The target is a DUF4286 family protein from Chloroflexota.

Target sequence: MAIVQRRVFYGKVGAADELVGWANEMYALIKTHNPSISYRVMSDHQSGRTDRVVAEIEVDSLADLDSMLSSLMEDEDLNAKFGEHFGKLGNLIEYAEVEQWTIH

Starting antibody Fv, with heavy (HC) and light (LC) chains each numbered sequentially: VH: QVQLVQSGAEVKKPGASVKVSCKASGYTFKNYDINWMRQAPGQGLEWMGWILPRWKLTTYADKFQGRVTFTLDTSISTAYMELSRLRSDDTAVYYCARPTEEYFQSSPLDIWGQGTLVTVSS VL: DVVMTQSPLSLPVTLGQPASISCRSSQSRPEDYAEKALHWYLQKPGQSPQLLIYEASNRASGVPDRFSGSGSGTDFTLKISRVEAEDVGVYYCMQARGNTVTFGQGTKLEIK

The predicted pose of the binder on its target:
């Protein structure tokens, strides 16, 4: 069964657009090198949590996701891009959650 | 077994520097932040900052910015905290700690080192 | 920066009696992620701190059910239903927010 890893980012006041951009850049890099995955990025549509951004990646298993990320991080240039990108996250969020969901 | 083991007690004079080590075992060292805290005698815990080993991303608490440096030797799964221009009020027990989750900045610190006493005296 | 304020700072308690420790964040915006980022630690005499309660209300592994946490927004409470001798130590609340971590001042619990 497929797994969705769901990350919920609680952005700082006014950070939603930057978080959407950040998440799309991060997951697009993964998808470019693993074309079979799917992901989506969602922001709150005026339901009271306007700086909350949700990113989901669908994979066959968490082990497959771990393998994809490990392989990308062995490439020095890609690993550096991930590090630069990830270093921006702390300036955008106050809190984050990670959830694992099974698709039936 | 997940474990953080710190270097032994140190005695320093004002103006010197100290480098405390924190050796990790039982987990993927590169993927978890290492946080540094200190506790002066009879005082509370004070957060000094963190380092994420994979990318050497660091955050230093404002109070220590310019005096503290976090470094690593990933070949031996070891983090270091160096505090420079020591003063007598830097006398404290220094702790390293790891959060529960990989790459999760808000997760709680559940694995702590045993602490390293640094005494700064004339 | 966020300041975490605990009260009381000193808490003498008779064995078998309840204890309550308060933790307040200086952050003025009540957010439900505040609970998710709020953790409690116990530092027993001569030991490193140990995780007691995570995400405001969840007991860490091996923590007795006489410990409970609650709260939301800026106000959080740790309760011990019946204090035992092994509960002596300093209790810290902590909030991990963005890139930073902030501890409360600590509450020293001791037996009368």
């Amino acid at each position: 069964m497929a797994i969705v890893q769901r990350r919920v980012f609680y952005g700082k006041v006014g950070a939603a657009d930057e978080l959407v951009g950040w998440a799309n850049e991060m997951y697009a890099l993964i998808k470019t090198h693993n074309p079979s995955i799917s992901y989506r990025v969602m922001s709150d549509h005026q339901s009271g949590r306007t700086d909350r951004v949700v990113a989901e990646i669908e994979v066959d298993s968490l082990a497959d996701l771990d393998s994809m990320l490990s392989s990308l991080m062995e490439d020095e240039d890609l690993n550096a891009k991930f590090g630069e990108h990830f270093g921006k996250l702390g300036n955008l969020i106050e809190y984050a959650e990670v959830e694992q969901w099974t698709i039936h | 077994q997940v474990q953080l083991v710190q270097s032994g007690a140190e005695v320093k004079k004002p103006g010197a520097s100290v480098k405390v080590s924190c050796k990790a075992s039982g987990y993927t060292f590169k993927n978890y932040d290492i946080n540094w805290m200190r506790q002066a005698p009879g005082q509370g815990l004070e957060w000094m900052g963190w380092i994420l080993p994979r990318w050497k991303l660091t955050t230093y608490a404002d109070k220590f910015q310019g005096r503290v440096t976090f470094t690593l030797d990933t070949s031996i799964s070891t983090a270091y905290m160096e505090l420079s221009r020591l003063r007598s009020d830097d006398t404290a027990v220094y702790y390293c700690a790891r959060p529960t989750e990989e790459y999760f900045q808000s997760s709680p610190l559940d694995i702590w080192g045993q602490g390293t006493l640094v005494t700064v005296s004339s | 920066d966020v300041v975490m304020t605990q009260s009381p700072l000193s808490l003498p308690v008779t064995l078998g009696q309840p204890a309550s420790i308060s933790c307040r964040s200086s952050q003025s915006r009540p957010e439900d992620y505040a609970e998710k980022a709020l953790h409690w630690y116990l530092q027993k005499p001569g030991q490193s701190p140990q995780l007691l309660i995570y995400e405001a209300s969840n007991r860490a592994s091996g923590v007795p059910d006489r410990f409970s946490g609650s709260g939301s927004g800026t106000d959080f409470t740790l309760k011990i239903s019946r204090v035992e001798a092994e509960d002596v130590g300093v209790y810290y609340c902590m909030q991990a927010r963005g890139n930073t971590v902030t501890f409360g001042q600590g509450t020293k619990l001791e037996i009368k």

All structures and changes in binding described here are computed predictions, and none has been checked by experiment.

## Mutant 1: LC Tyr33Arg

LC Tyr33Arg, in CDR-L1, is predicted to be neutral relative to the starting design, which remains the current lead. The tyrosine lies against target Tyr10, Glu94 and Tyr95. Arginine loses Glu94 but keeps both aromatic neighbours and hydrogen bonds to the Tyr95 backbone, which may compensate.

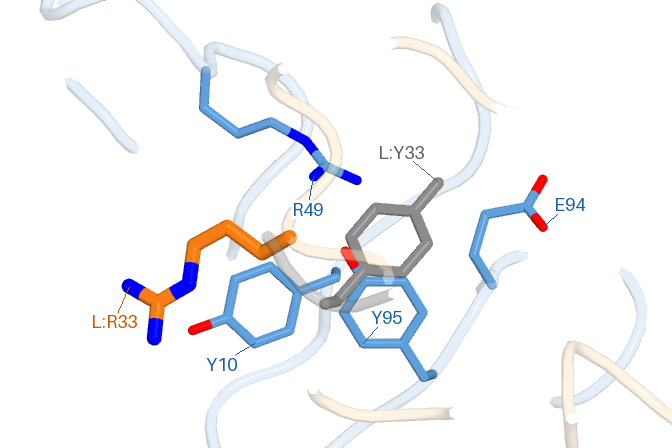
LC Tyr33Arg beside target Tyr10, Glu94 and Tyr95, with the old side chain gray, the new one orange and target residues blue. Throughout, dashed lines are the polar contacts of just the one model drawn; the discussion ignores those that don't recur across predictions.

## Mutant 2: LC Arg29His

Predicted binding is essentially unchanged by LC Arg29His, and the substitution is not kept. This CDR-L1 arginine only grazes target Val13, and histidine finds no lasting partner, so there seems to be little to lose.

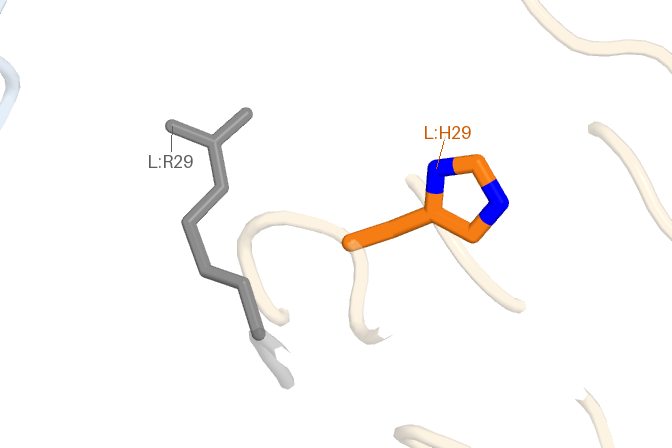
LC Arg29His, with the old binder laid onto the new pose and no target residue near enough to draw.

## Mutant 3: HC Phe104Met

In CDR-H3, HC Phe104Met is expected to neither help nor hurt, and the current lead stands. Phenylalanine covers Tyr95, Ala96 and Glu97 on a target strand, whereas methionine retains only Glu97. A flexible hydrophobic side chain apparently suffices, perhaps aided by new packing between LC Asp32 and target Arg49.

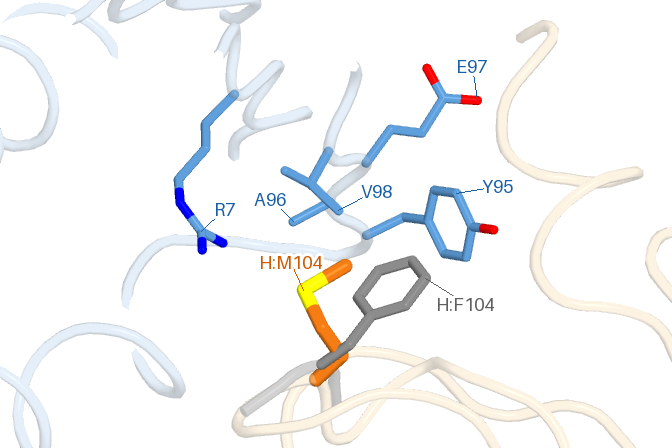
HC Phe104Met with target Arg7, Tyr95, Ala96, Glu97 and Val98.

## Mutant 4: HC Leu57Tyr and LC Arg97Ser

Together, HC Leu57Tyr in CDR-H2 and LC Arg97Ser in CDR-L3 are predicted to weaken binding, and both are dropped. Tyrosine meets the same target helix residues as leucine, Phe86 and Gly87. Serine replaces the arginine's salt bridge to target Glu94 with a hydrogen bond, while LC Arg29 takes over the ion pair. The cost could lie in the bulkier ring or the small polar serine.

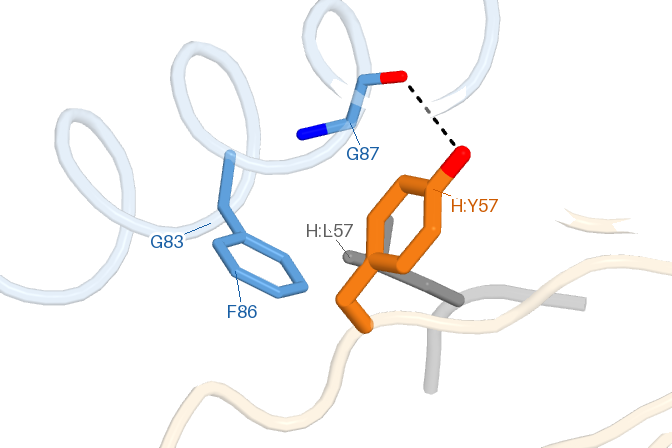
HC Leu57Tyr with target Gly83, Phe86 and Gly87.

## Mutant 5: HC Leu57Lys and LC Tyr33His

With HC Leu57Lys and LC Tyr33His, predicted binding is far weaker, so neither is kept. The mutant cannot be placed reliably on the target, leaving its contacts unknown. Lysine would bring a charge to where leucine covers target Phe86, and histidine would offer target Tyr10 and Tyr95 a smaller, more polar ring. Either could be responsible.

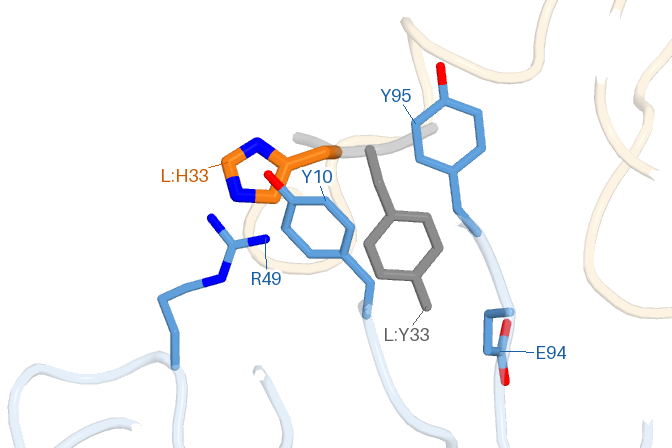
LC Tyr33His laid onto the earlier design's pose, near target Tyr10, Glu94 and Tyr95.

## Mutant 6: LC Arg29Tyr and LC Lys36Trp

The CDR-L1 pair LC Arg29Tyr and LC Lys36Trp is predicted to be strongly deleterious and is discarded. No trustworthy model of the complex emerges. In the current lead, LC Lys36 lies along target Tyr95, makes a backbone hydrogen bond with it and pairs with Glu97. Tryptophan cannot supply that charge, making it the likelier culprit, although it is not tested alone.

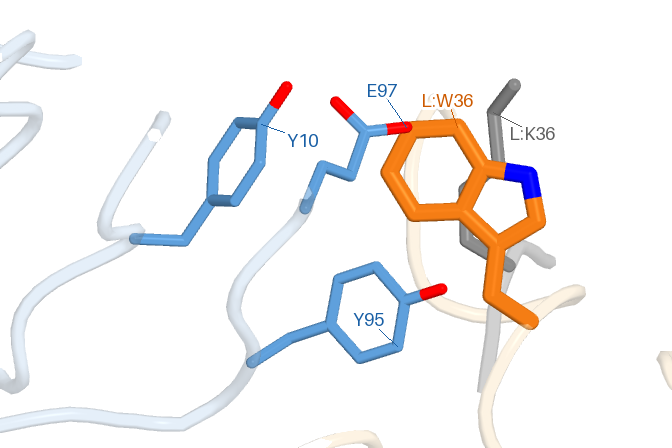
LC Lys36Trp with target Tyr10, Tyr95 and Glu97.

## Mutant 7: LC Tyr33Ser and LC Glu55Leu

Combining LC Tyr33Ser with LC Glu55Leu leaves predicted binding about the same, and neither is adopted. Serine holds on to target Tyr10 but gives up Glu94 and Tyr95. LC residue 55, in CDR-L2, stays peripheral, brushing target Tyr95 before and Glu97 afterwards. The ring at LC 33 seems dispensable here, unless the leucine masks its loss.

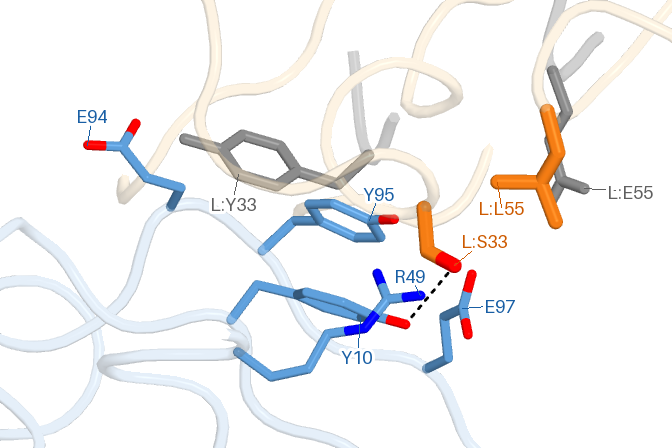
LC Tyr33Ser and LC Glu55Leu with target Tyr10, Glu94, Tyr95 and Glu97.

## Mutant 8: HC Leu52Met and HC Arg54Leu

HC Leu52Met and HC Arg54Leu, both in CDR-H2, are predicted to be neutral together, so the current lead is unchanged. Methionine loses the old contact with target Phe86, while the new leucine rests on target Met73 as arginine did. CDR-H3 gains contacts with target Arg7, Ala96 and Val98 but sheds others with Phe86 and Tyr95, plausibly an even trade.

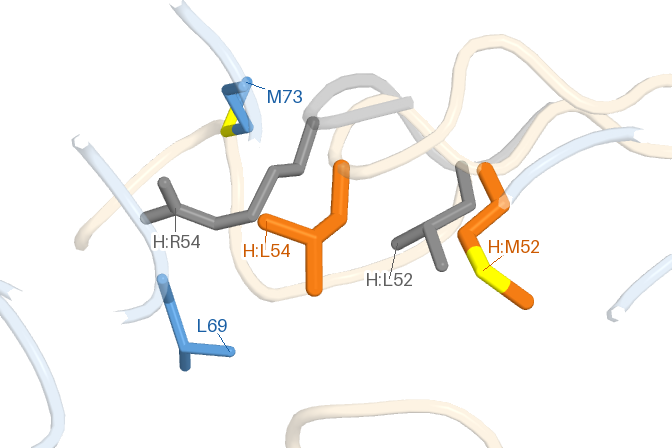
HC Arg54Leu and HC Leu52Met near target Leu69 and Met73, with the old binder laid onto the new pose.

## Mutant 9: HC Trp55Gln

HC Trp55Gln is expected to hurt binding severely, and tryptophan stays. This CDR-H2 indole sits against Met73, Phe82, Gly83 and Phe86 on the target's helical surface and hydrogen bonds to Asn79. With glutamine, the binding geometry becomes uncertain. An amide can still form hydrogen bonds, so the missing ingredient is probably the broad nonpolar face.

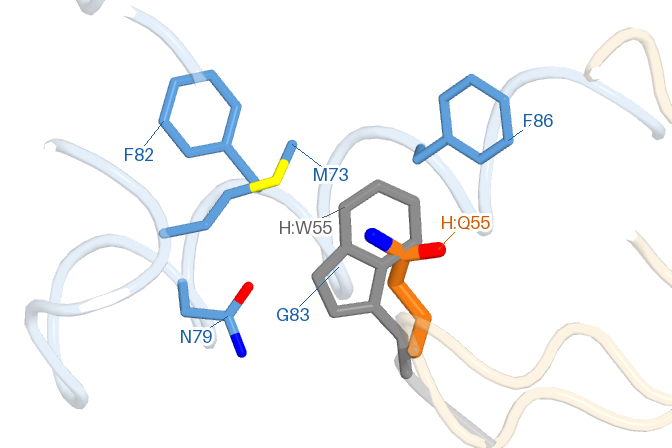
HC Trp55Gln laid onto the earlier design's pose, among target Met73, Asn79, Phe82, Gly83 and Phe86.

## Mutant 10: HC Tyr103Asp and LC Arg97His

Pairing HC Tyr103Asp in CDR-H3 with LC Arg97His gives weaker predicted binding, and neither goes forward. Aspartate abandons the tyrosine's contact with target Phe86, although HC Phe104 now reaches that residue. Histidine only skims target Glu94, whose salt bridge passes to LC Arg29. A charge near a hydrophobic patch may be costly, but the two effects cannot be separated.

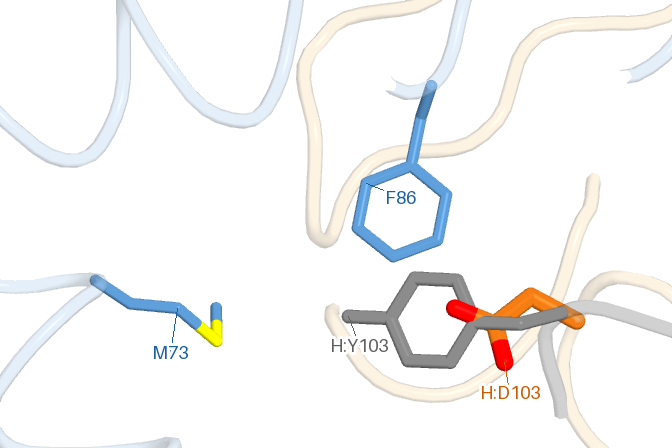
HC Tyr103Asp with target Met73 and Phe86.

## Mutant 11: HC Arg54Tyr

No real change in binding is predicted for HC Arg54Tyr, which is set aside. Tyrosine leans on target Met73 just as arginine and leucine do, suggesting that this contact needs nonpolar surface more than charge. New CDR-H3 backbone hydrogen bonds with target Arg7 bring no evident advantage.

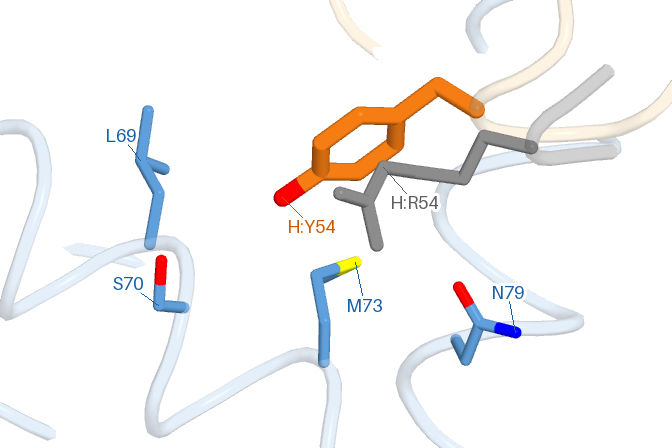
HC Arg54Tyr with target Leu69, Ser70, Met73 and Asn79.

## Mutant 12: LC Arg97Leu

LC Arg97Leu is predicted to strengthen binding greatly, and this mutant becomes the current lead. The salt bridge to target Glu94 gives way to packing against Tyr95, and LC Asp32 also loses its bridge to target Arg49. Exposed ion pairs often contribute little because water competes for both charges, so covering an aromatic ring with leucine may be worth more. The more polar serine and histidine tried earlier do not make this contact.

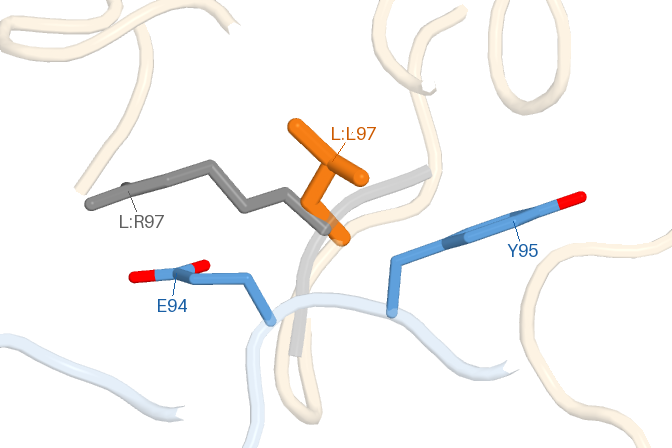
LC Arg97Leu with target Glu94 and Tyr95.

## Mutant 13: HC Tyr103Phe

Against the current lead, HC Tyr103Phe is predicted to be neutral and is not retained. The ring exchanges target Phe86 for Met73. Both partners are hydrophobic, and the hydroxyl appears to add little.

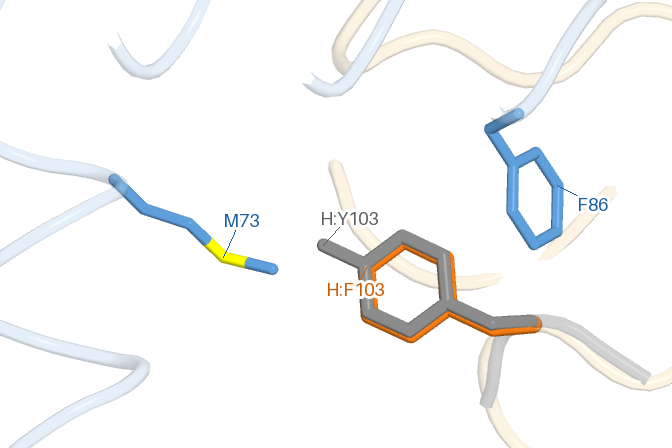
HC Tyr103Phe with target Met73 and Phe86.

## Mutant 14: HC Trp55Phe

After HC Trp55Phe, predicted binding holds steady, and the current lead keeps its tryptophan. Phenylalanine preserves the packing against target Met73, Asn79, Phe82, Gly83 and Phe86 but loses the hydrogen bonds to Asn79. Set beside the glutamine result, this suggests that aromatic packing matters more here than hydrogen bonding.

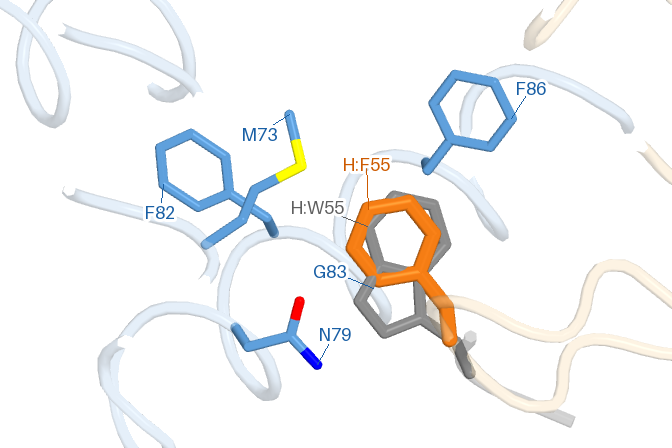
HC Trp55Phe among target Met73, Asn79, Phe82, Gly83 and Phe86.

## Mutant 15: LC Gly98Ala and LC Thr100Ser

In CDR-L3, LC Gly98Ala and LC Thr100Ser are together predicted to be beneficial, and both join the current lead. Alanine keeps the main-chain hydrogen bond with target Glu94 and adds packing against Ile93. Neither threonine nor serine at LC 100 engages the target consistently. Elsewhere, HC Phe104 shifts from target Tyr95 to Phe86 and Leu89 and gains a backbone hydrogen bond with Arg7. The added methyl group is a plausible cause, but no mutant isolates it.

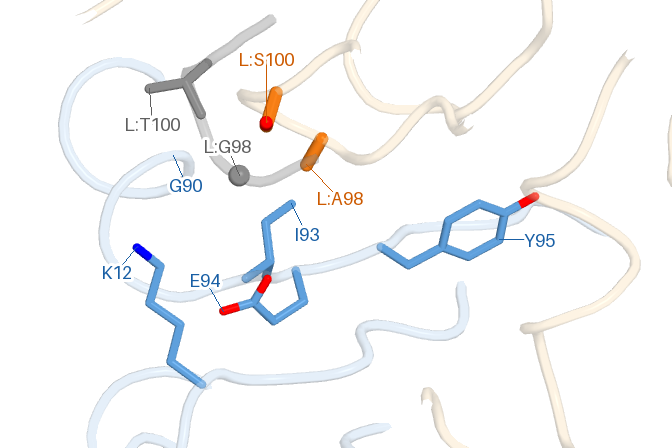
LC Gly98Ala and LC Thr100Ser with target Gly90, Ile93, Glu94 and Tyr95.

## Mutant 16: LC Tyr33Val

LC Tyr33Val is predicted to weaken binding sharply and is rejected. Valine touches target Tyr10 and Tyr95 just as tyrosine does, so the local contacts do not explain the result. HC Phe104 loses its hold on target Arg7, Phe86 and Leu89, hinting at a wider shift. Since arginine and serine are tolerated in the starting design, valine's branched shape or the changed background may matter more than the missing ring.

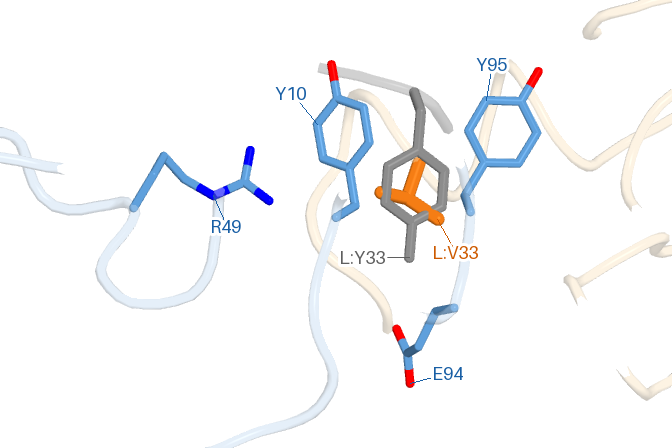
LC Tyr33Val with target Tyr10, Arg49, Glu94 and Tyr95.

## What the target asks of a binder

The best design overall is mutant 15, carrying LC Arg97Leu, Gly98Ala and Thr100Ser. Its interface is modelled with confidence, and its predicted binding is far stronger than that of the start.

Final sequence: VH: QVQLVQSGAEVKKPGASVKVSCKASGYTFKNYDINWMRQAPGQGLEWMGWILPRWKLTTYADKFQGRVTFTLDTSISTAYMELSRLRSDDTAVYYCARPTEEYFQSSPLDIWGQGTLVTVSS VL: DVVMTQSPLSLPVTLGQPASISCRSSQSRPEDYAEKALHWYLQKPGQSPQLLIYEASNRASGVPDRFSGSGSGTDFTLKISRVEAEDVGVYYCMQALANSVTFGQGTKLEIK

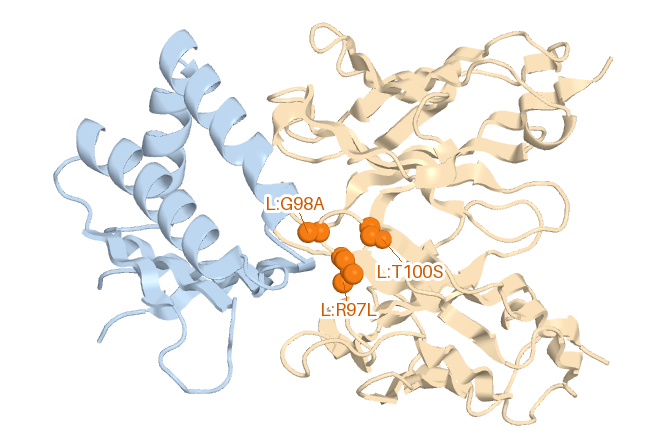
The whole final complex, with the target pale blue, the binder pale orange and side chains that differ from the start as orange spheres.

On the target's helical surface around Met73, Phe82 and Phe86, the predictions favor an aromatic residue at HC 55, either tryptophan or phenylalanine. Leucine at HC 57 and a ring at HC 103 are prudent to keep, although the evidence against alternatives comes from paired substitutions. HC 52, 54 and 104 tolerate the replacements tried.

Along the target stretch from Ile93 to Glu97, the predictions favor leucine at LC 97, the clearest single gain, though its contact with target Tyr95 is not a steady feature of the final model. They also favor alanine at LC 98 together with serine at LC 100, and support retaining LC Lys36 opposite target Glu97 and LC Tyr33 against target Tyr10 and Tyr95.

The predictions argue against glutamine at HC 55 and valine at LC 33 and, less certainly, against lysine at HC 57, aspartate at HC 103 and a bulky uncharged residue at LC 36.